Nanobody substitutions against a PPOX class F420-dependent enzyme

The target is a PPOX class F420-dependent enzyme from Actinomycetes, and the sequence used may be just one domain of it. The site combines an N-terminal helix, which offers both charged and nonpolar side chains, with a strand and loop near the C-terminus.

Target sequence: MPTPPLPPDAVELLRRPNPAVMATLRADGAPASAATWYLWQDDGRVLLNLDATRVRLGHLRRDPRVSLTVLDAESWYTHLTLVGRVVELREDHGLADIDRLSRHYGGQPYADRTSPRWSAVVEVERWHGWGEQRA

Starting nanobody (VHH): DVQLVESGGGLVQAGGSLRLSCAASGFTFSSHNMYWGRQAPGKGREWVSFIRADGSRIAYASSVKGRFTISRDNAKNTLYLQMNNLKPEDTALYYCAKRKKNSWSIENHSWGQGTQVTVSS

This is the structural model for those sequences.
């Protein structure tokens, strides 16, 4: 799998609000996965945001390794996998980070203003793109 | 056979402009995403820019964004790179490319022979 920097076509895909799946490691080493929003940032890191009650937040506190698979919403046969690790976990005070994600995907601030949320900043270590040229 | 032939390189003073062209044949140009890459002396090949087959999506490496413009003319089977405000660090052999396999790794692309761009200070 190649290392950063990512090529411009990969970055173009990541900048769109595509469906994505994150994978984390349970305490017993088993994989866990869930659908998620993500935000590609200008510094080449990925912003994730989780409700404070999510089991995946516990996984990341114990083991920062994470992968993210991003599916092109126009054709899921085009997809990009990012393999990396969480380099920052922080409480999303004021819900600023989830609002960035919510506006990106749906055009509105996040509706739930009361549930505590945490942000995870992912540094990408390896990536892999797949998909045919558009016909 | 796929052929990609770059032209338009040369020697230019810093701050100047060049326009690169890539003439494509041997495949259906209008159905393929196209790429510019470059290789500076002593460095590995790096991606510069991307344009979708229909021109609807465009992206740039951060080092050239705002200075370079990619475009395509599908009727002429030609890819372009307009390079403005050139800097000495833009000195490189410039290549156009298309992907030849589903995996996006740099080795899975067909590349032209390149055109030399040299930017003097």
């Amino acid at each position: 799998m190649p290392t950063p920097p990512l090529p411009p076509d990969a970055v173009e895909l990541l900048r769109r609000p595509n469906p994505a799946v994150m994978a984390t490691l349970r305490a017993d080493g088993a994989p866990a996965s869930a659908a998620t929003w993500y935000l590609w940032q200008d510094d080449g890191r990925v912003l994730l945001n989780l409700d404070a009650t999510r089991v995946r937040l516990g996984h990341l506190r114990r083991d920062p390794r994470v992968s993210l698979t991003v599916l092109d919403a126009e054709s899921w046969y085009t997809h990009l996998t990012l393999v990396g690790r969480v380099v920052e976990l922080r409480e999303d005070h004021g819900l600023a980070d989830i609002d960035r994600l919510s506006r990106h995907y749906g055009g509105q601030p996040y509706a739930d203003r009361t549930s505590p949320r945490w942000s995870a900043v992912v540094e990408v270590e390896r990536w892999h793109g797949w998909g045919e040229q558009r016909a | 056979d796929v052929q990609l032939v770059e032209s338009g390189g040369g020697l230019v003073q810093a701050g100047g402009s060049l326009r690169l062209s890539c003439a494509a044949s041997g495949f259906t140009f209008s159905s393929h995403n196209m790429y510019w890459g470059r290789q500076a002396p002593g460095k590995g090949r790096e991606w510069v820019s991307f344009i979708r087959a229909d021109g609807s999506r465009i992206a740039y490496a951060s080092s050239v964004k705002g200075r370079f413009t990619i475009s395509r003319d599908n009727a002429k089977n030609t890819l372009y790179l307009q390079m403005n405000n050139l800097k000495p660090e833009d000195t490189a052999l410039y290549y156009c490319a298309k992907r030849k396999k589903n995996s996006w790794s740099i080795e899975n692309h067909s590349w032209g022979q390149g055109t030399q761009v040299t930017v003097s200070s």

All structures and outcomes here are computed predictions, with no binding measurements behind them. Residues are numbered sequentially along each chain, not by an antibody scheme, and each round is compared with the best design so far.

1. W104L, in the binder's CDR3, is predicted to diminish binding. Trp104 lies against target Asp9, Ala10, Thr78, Trp127, Gly129 and Trp130, and its backbone hydrogen-bonds to that of Gly129. The leucine variant cannot be placed reliably on the target. The broad indole ring spans the helix and the strand, and leucine is probably too small to do the same. Trp104 stays.

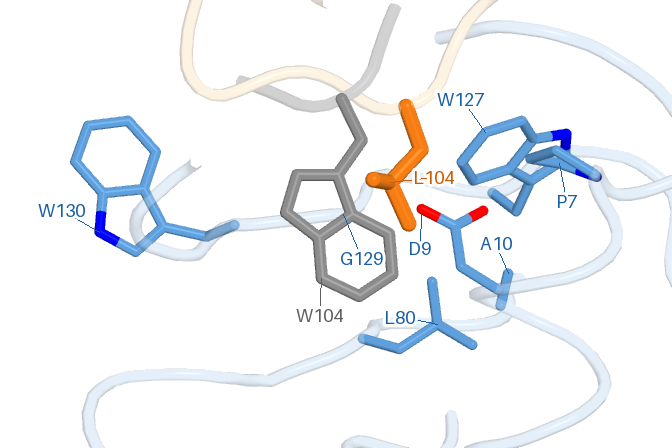
W104L is shown with the old side chain in gray, the new one in orange, and target residues including Asp9, Trp127 and Trp130 in blue. Only one of the repeated predictions is pictured each time, with dashes for its possible hydrogen bonds; the text goes by what most predictions agree on, which may be fewer bonds.

2. R57E with I58Y, both in CDR2, is expected to reduce affinity. Binder Arg57 forms salt bridges with target Glu12 and Glu74 despite lying against Arg16, while binder Ile58 only grazes Glu12. No dependable binding mode emerges for the variant. A glutamate facing these acidic residues would plausibly be repelled, but its effect cannot be separated from the tyrosine's. Neither is kept.

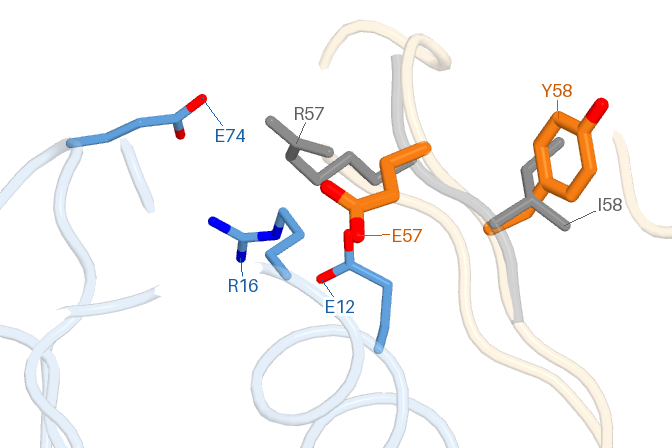
The R57E and I58Y variant is laid onto the earlier pose, beside target Glu12, Arg16 and Glu74.

3. W104Q is predicted to be deleterious. With glutamine in place of the ring that joins the target's helix and strand, the binder's position becomes uncertain. A polar and a nonpolar replacement have now both fallen short, which suggests that tryptophan's size and flat shape matter. It is retained.

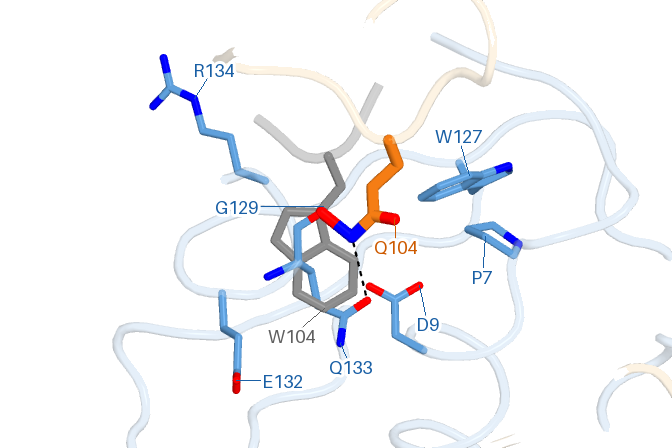
W104Q appears with target residues including Asp9, Trp127, Gly129 and Gln133.

4. Y35H in CDR1 with D54S in CDR2 is predicted to destabilize the complex. Binder Tyr35 rests on target Asp9 and hydrogen-bonds to it, whereas binder Asp54 makes no consistent contact. The variant's contacts are too uncertain to describe. Position 35 is the likelier cause, though this pair alone cannot establish that, and both substitutions are dropped.

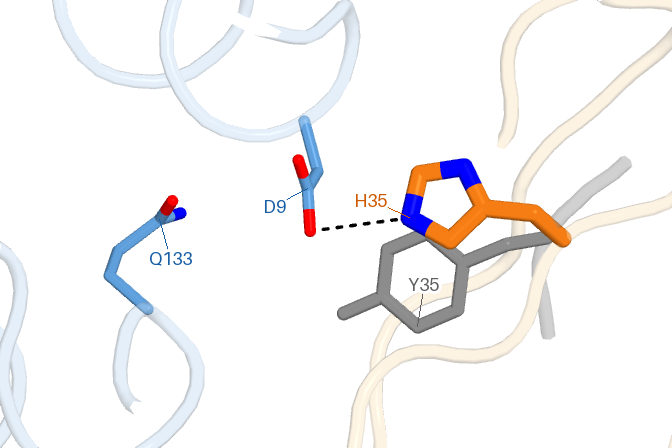
Y35H is shown near target Asp9 and Gln133.

5. Y35H alone is predicted to bind worse. The complex again has no well-defined arrangement, so the histidine is enough to do harm without D54S. Histidine can form hydrogen bonds, but it is shorter than tyrosine and may not reach the carboxylate of target Asp9. Tyr35 stays.

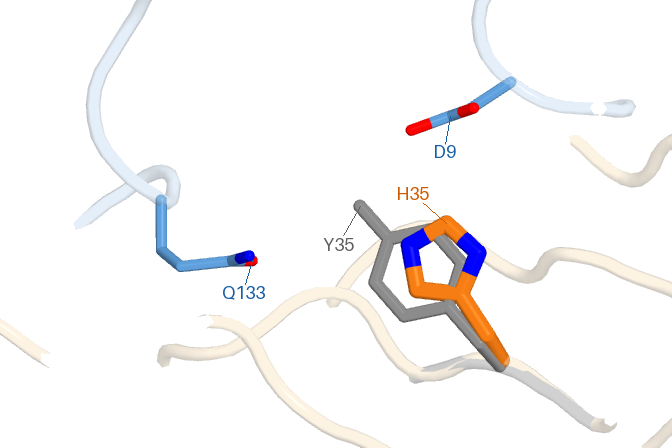
The Y35H variant is superimposed on the earlier pose, with target Asp9 and Gln133.

6. N102V, in CDR3, is predicted to be neutral. Like asparagine, valine sits against target Trp130 and Gly131 and makes a backbone-to-backbone hydrogen bond with Gly131. That bond needs no particular side chain, which may explain the tolerance. Elsewhere, binder Arg52 loses its packing against target Arg134. The starting sequence remains the best design so far.

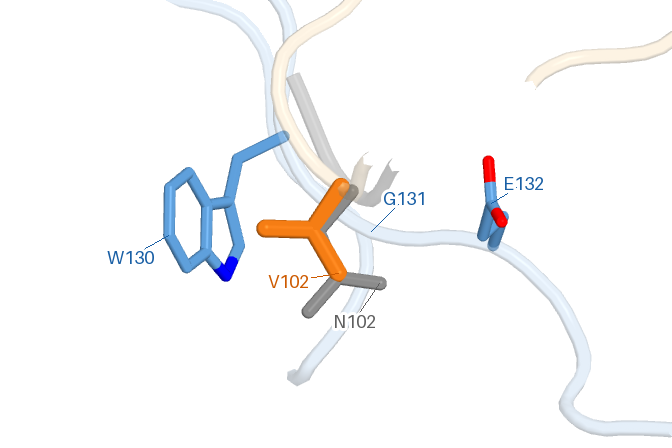
N102V is drawn alongside target Trp130, Gly131 and Glu132.

7. H32N, in CDR1, is expected to enhance affinity. His32 only brushes target Arg134, whereas Asn32 hydrogen-bonds to its backbone. Binder Ser31 also settles against Arg134, and binder Asn102 gains a hydrogen bond to the backbone of target Gln133. In exchange, binder Arg52 stops packing against Arg134, and binder Arg99 loses its salt bridge to target Asp9. A compact amide seems to suit the exposed backbone of this loop better than a ring does. H32N is carried forward.

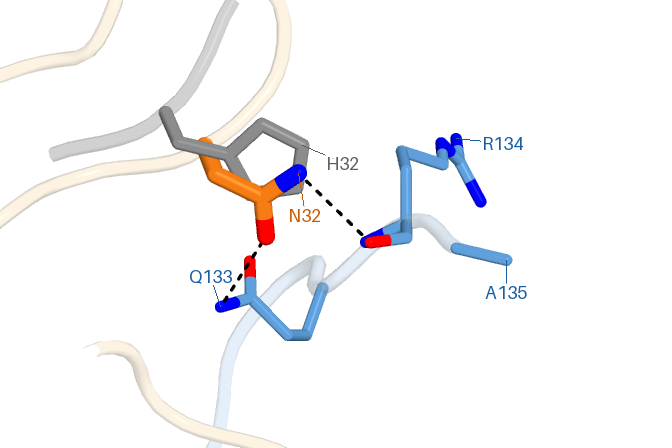
H32N is shown with target Gln133, Arg134 and Ala135.

8. K101L, in CDR3, is predicted to diminish binding. Lysine and leucine alike make only marginal contact with target Gln133, so the contacts do not explain the result. Lys101 is retained.

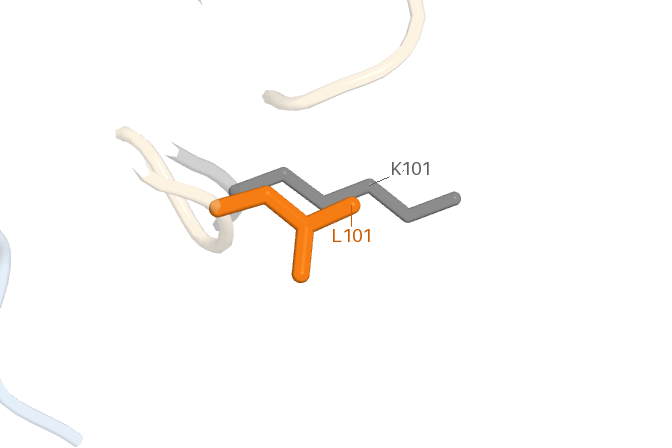
K101L is shown with no target residue close enough to be drawn.

9. N33Q in CDR1 with A59V in CDR2 is predicted to boost binding. Asn33 has no stable contact in the best design so far, while the longer Gln33 hydrogen-bonds to target Asp9 and meets target Gln133 through packing and a backbone hydrogen bond. Val59 keeps alanine's contacts with target Pro8 and Glu12 and adds Val11.

   Binder Tyr35 and Phe50 also gain packing against the helix, although binder Ser31 and Asn32 lose their contacts with target Arg134, and binder Arg52 its salt bridge to target Glu74. Extra reach at 33 and extra nonpolar surface at 59 could each help, so neither gets sole credit. Both are carried forward.

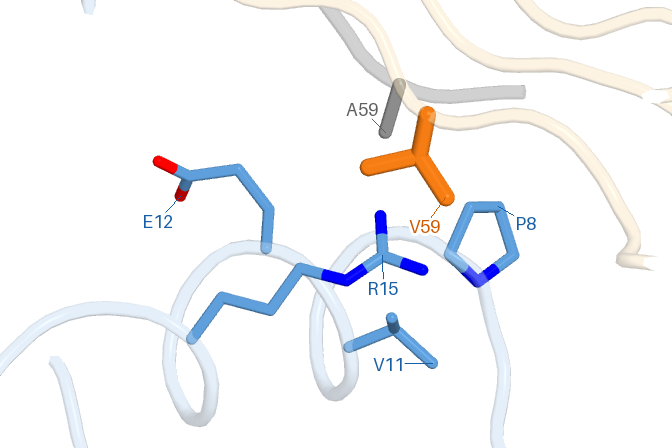
A59V appears beside target Pro8, Val11, Glu12 and Arg15.

10. F50K with R57Y, both in CDR2, is predicted to be strongly deleterious. Binder Phe50 covers target Pro8 and Glu12, and binder Arg57 pairs with Glu12 and Glu74. The variant finds no convincing position on the target. It puts a charge into a packed spot and removes another from acidic partners, either of which could be costly. Both substitutions are discarded.

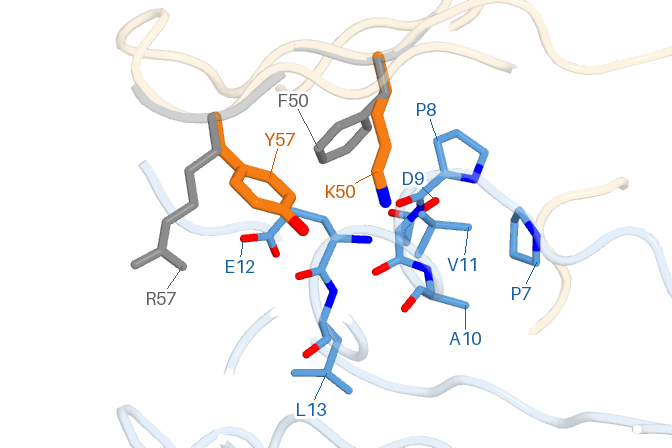
The F50K and R57Y variant is laid onto the earlier pose, along target residues Pro7 through Leu13.

11. Y35I is expected to reduce affinity sharply. Binder Tyr35 now lies against target Pro8 as well as Asp9, and still hydrogen-bonds to the latter. With isoleucine, the modelled interface is unreliable. This short, branched side chain has neither ring nor hydroxyl, so it probably compromises both roles. Tyr35 stays.

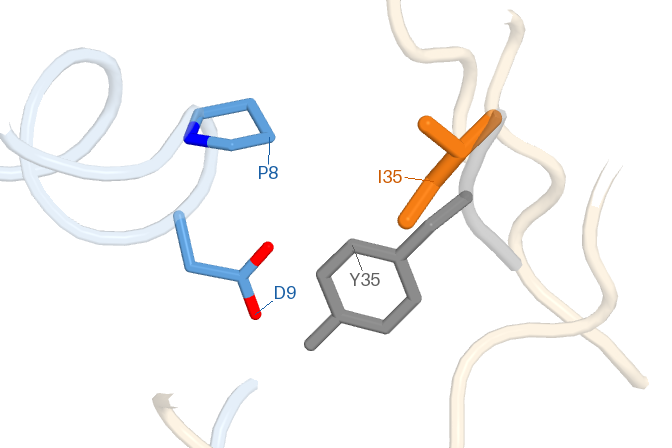
Y35I is shown next to target Pro8 and Asp9.

12. R99K with N102G, both in CDR3, is predicted to bind worse. Binder Arg99, which by now has regained its salt bridge to target Asp9, also hydrogen-bonds with target Gly131 and Gln133. Lysine keeps the salt bridge and touches Gln133, but lacks those bonds. Binder Asn102 lies along target Trp130, Gly131 and Glu132 with a backbone bond to Gly131, whereas glycine only skims Glu132.

    Binder Trp104 gains contacts with the loop, and binder Gln33 shifts from target Gln133 to Ala135. The lost hydrogen bonds or glycine's flexibility may outweigh these adjustments, but the two substitutions cannot be judged separately. Neither is kept.

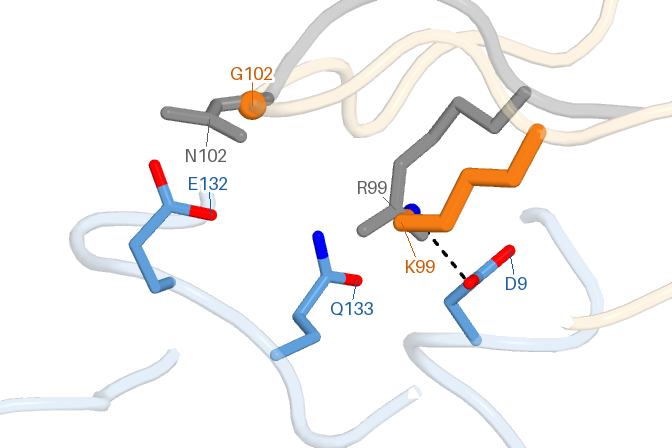
R99K and N102G are shown with the old binder laid onto the new pose, near target Asp9, Glu132 and Gln133.

13. N32D with Y35V, both in CDR1, is predicted to destabilize the complex greatly. At this stage binder Asn32 hydrogen-bonds to target Gln133, while binder Tyr35 engages Pro8 and Asp9. No trustworthy structure results for the pair. Valine probably shares isoleucine's shortcomings at 35, though the new negative charge at 32 may contribute too. Both are dropped.

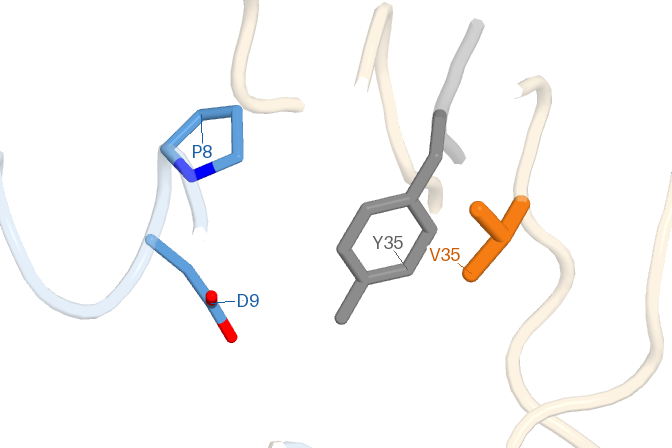
Y35V is drawn with target Pro8 and Asp9.

14. S103F, in CDR3, is predicted to diminish binding severely. Binder Ser103 sits against target Trp130, and with phenylalanine the binding mode is unresolved. A bulky ring here may keep the neighboring binder residues Asn102 and Trp104 from making their backbone hydrogen bonds. Ser103 is retained.

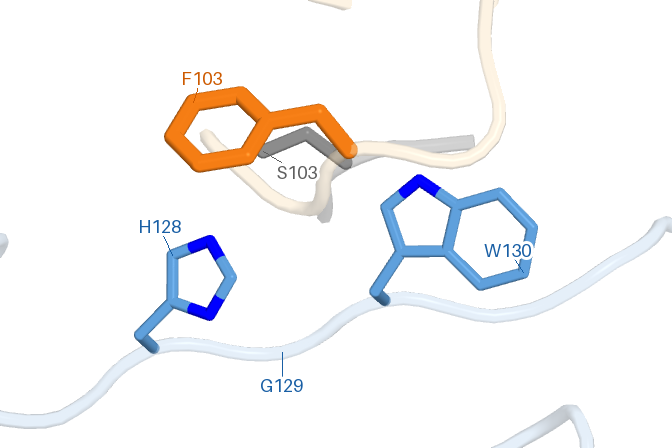
S103F appears beside target His128, Gly129 and Trp130.

15. F50W is expected to reduce affinity. Tryptophan keeps phenylalanine's contacts with target Pro8 and Glu12 and adds Asp9. However, binder Val59 loses touch with target Val11, and binder Arg52 trades its salt bridge with Glu12 for one with Glu74. Binder Lys65 moves away from the like-charged target Arg15, evidently without enough benefit. The larger ring may shift CDR2 along the helix. Phe50 stays.

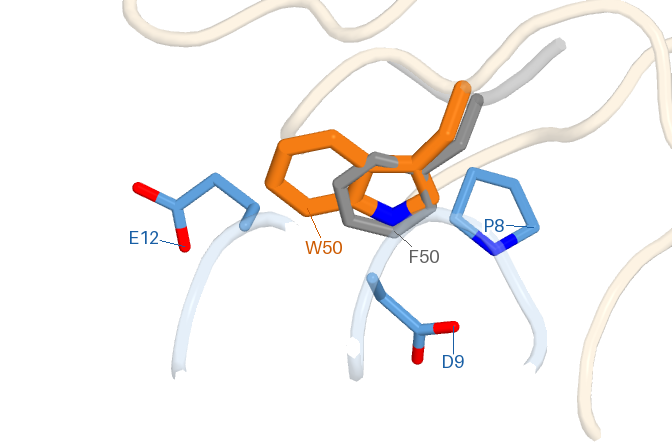
F50W is shown against target Pro8, Asp9 and Glu12.

16. R52K, in CDR2, is predicted to boost binding greatly. Binder Arg52 forms a salt bridge with target Glu12 but lies near the positive charges of target Arg16 and Arg134. Lysine keeps the bridge, packs against Glu12 and is no longer close to Arg134, although Arg16 remains nearby.

    Binder Asn32 now rests on Arg134 and hydrogen-bonds to the backbone of target Arg134 and Ala135, while it and binder Gln33 give up their contacts with target Gln133. Reduced repulsion may let the target's tail settle against CDR1. R52K is carried forward.

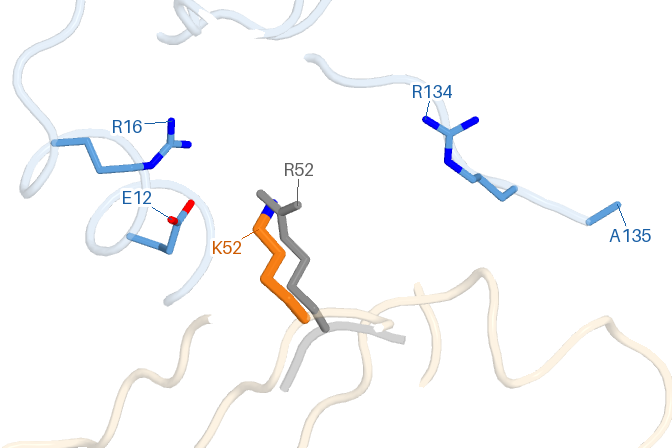
R52K is drawn among target Glu12, Arg16, Arg134 and Ala135.

17. F50N is predicted to bind far worse. In the best design so far, Phe50 spans target Pro8, Asp9 and Glu12, but asparagine reaches only Pro8. Binder Lys52 loses its salt bridge to Glu12 and binder Asn32 loses part of its hold on the tail, although binder Ser103 gains contact with target Trp130. A small polar group apparently cannot provide the packing that supports these interactions. Phe50 is retained.

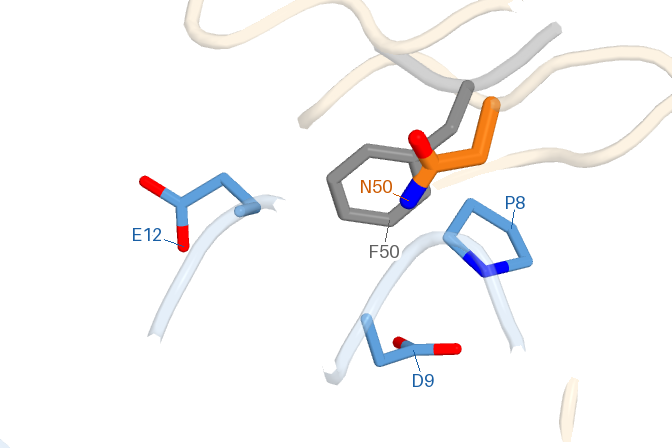
F50N appears with target Pro8, Asp9 and Glu12.

18. Y35L is predicted to be highly deleterious. Tyrosine's packing against target Pro8 and Asp9 and its hydrogen bond to Asp9 give way to a poorly defined complex. Together with the histidine and isoleucine results, this suggests that position 35 needs both a ring and a far-reaching hydrogen-bond donor. Tyr35 stays.

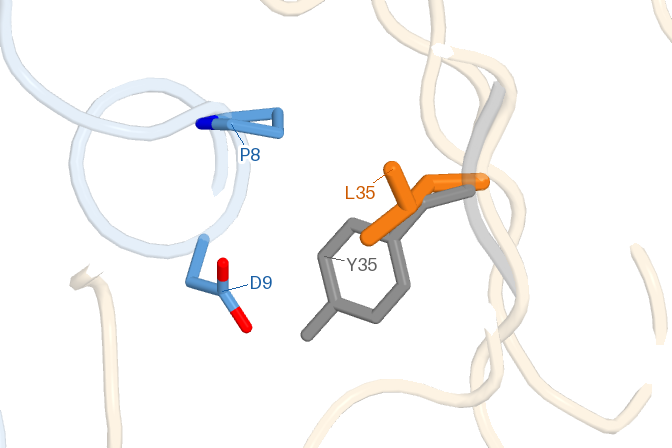
The Y35L variant is overlaid on the earlier pose, near target Pro8 and Asp9.

The best design overall comes from round 16 and carries H32N, N33Q, R52K and A59V. It is predicted to bind far better than the start, with moderate confidence in the modelled interface.

Final sequence: DVQLVESGGGLVQAGGSLRLSCAASGFTFSSNQMYWGRQAPGKGREWVSFIKADGSRIVYASSVKGRFTISRDNAKNTLYLQMNNLKPEDTALYYCAKRKKNSWSIENHSWGQGTQVTVSS

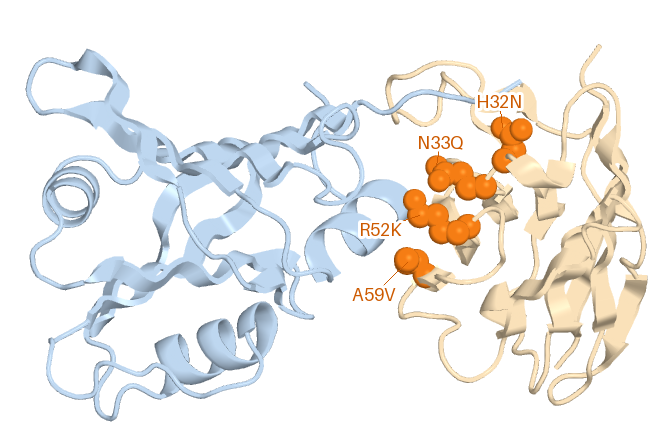
The whole final complex is shown with the target in pale blue, the binder in pale orange, and side chains that differ from the start as orange spheres.

The predictions favor an aromatic core on the binder: Trp104 between the target's helix and strand, Tyr35 hydrogen-bonded to target Asp9, and Phe50 across target Pro8, Asp9 and Glu12. Around it, they favor positive side chains facing the target's acidic residues, with Arg99 at Asp9, Arg57 at Glu12 and Glu74, and lysine rather than arginine at 52. The two arginines were only replaced in paired substitutions, so their individual importance is less certain. A small amide at binder position 32 suits the backbone of the target's tail, Gln33 and Val59 are favored as a pair, and position 102 accepts asparagine or valine with its backbone bond intact.

The predictions argue against smaller side chains at binder positions 35, 50 and 104, a larger ring at 50, a bulky ring at 103, and leucine at 101.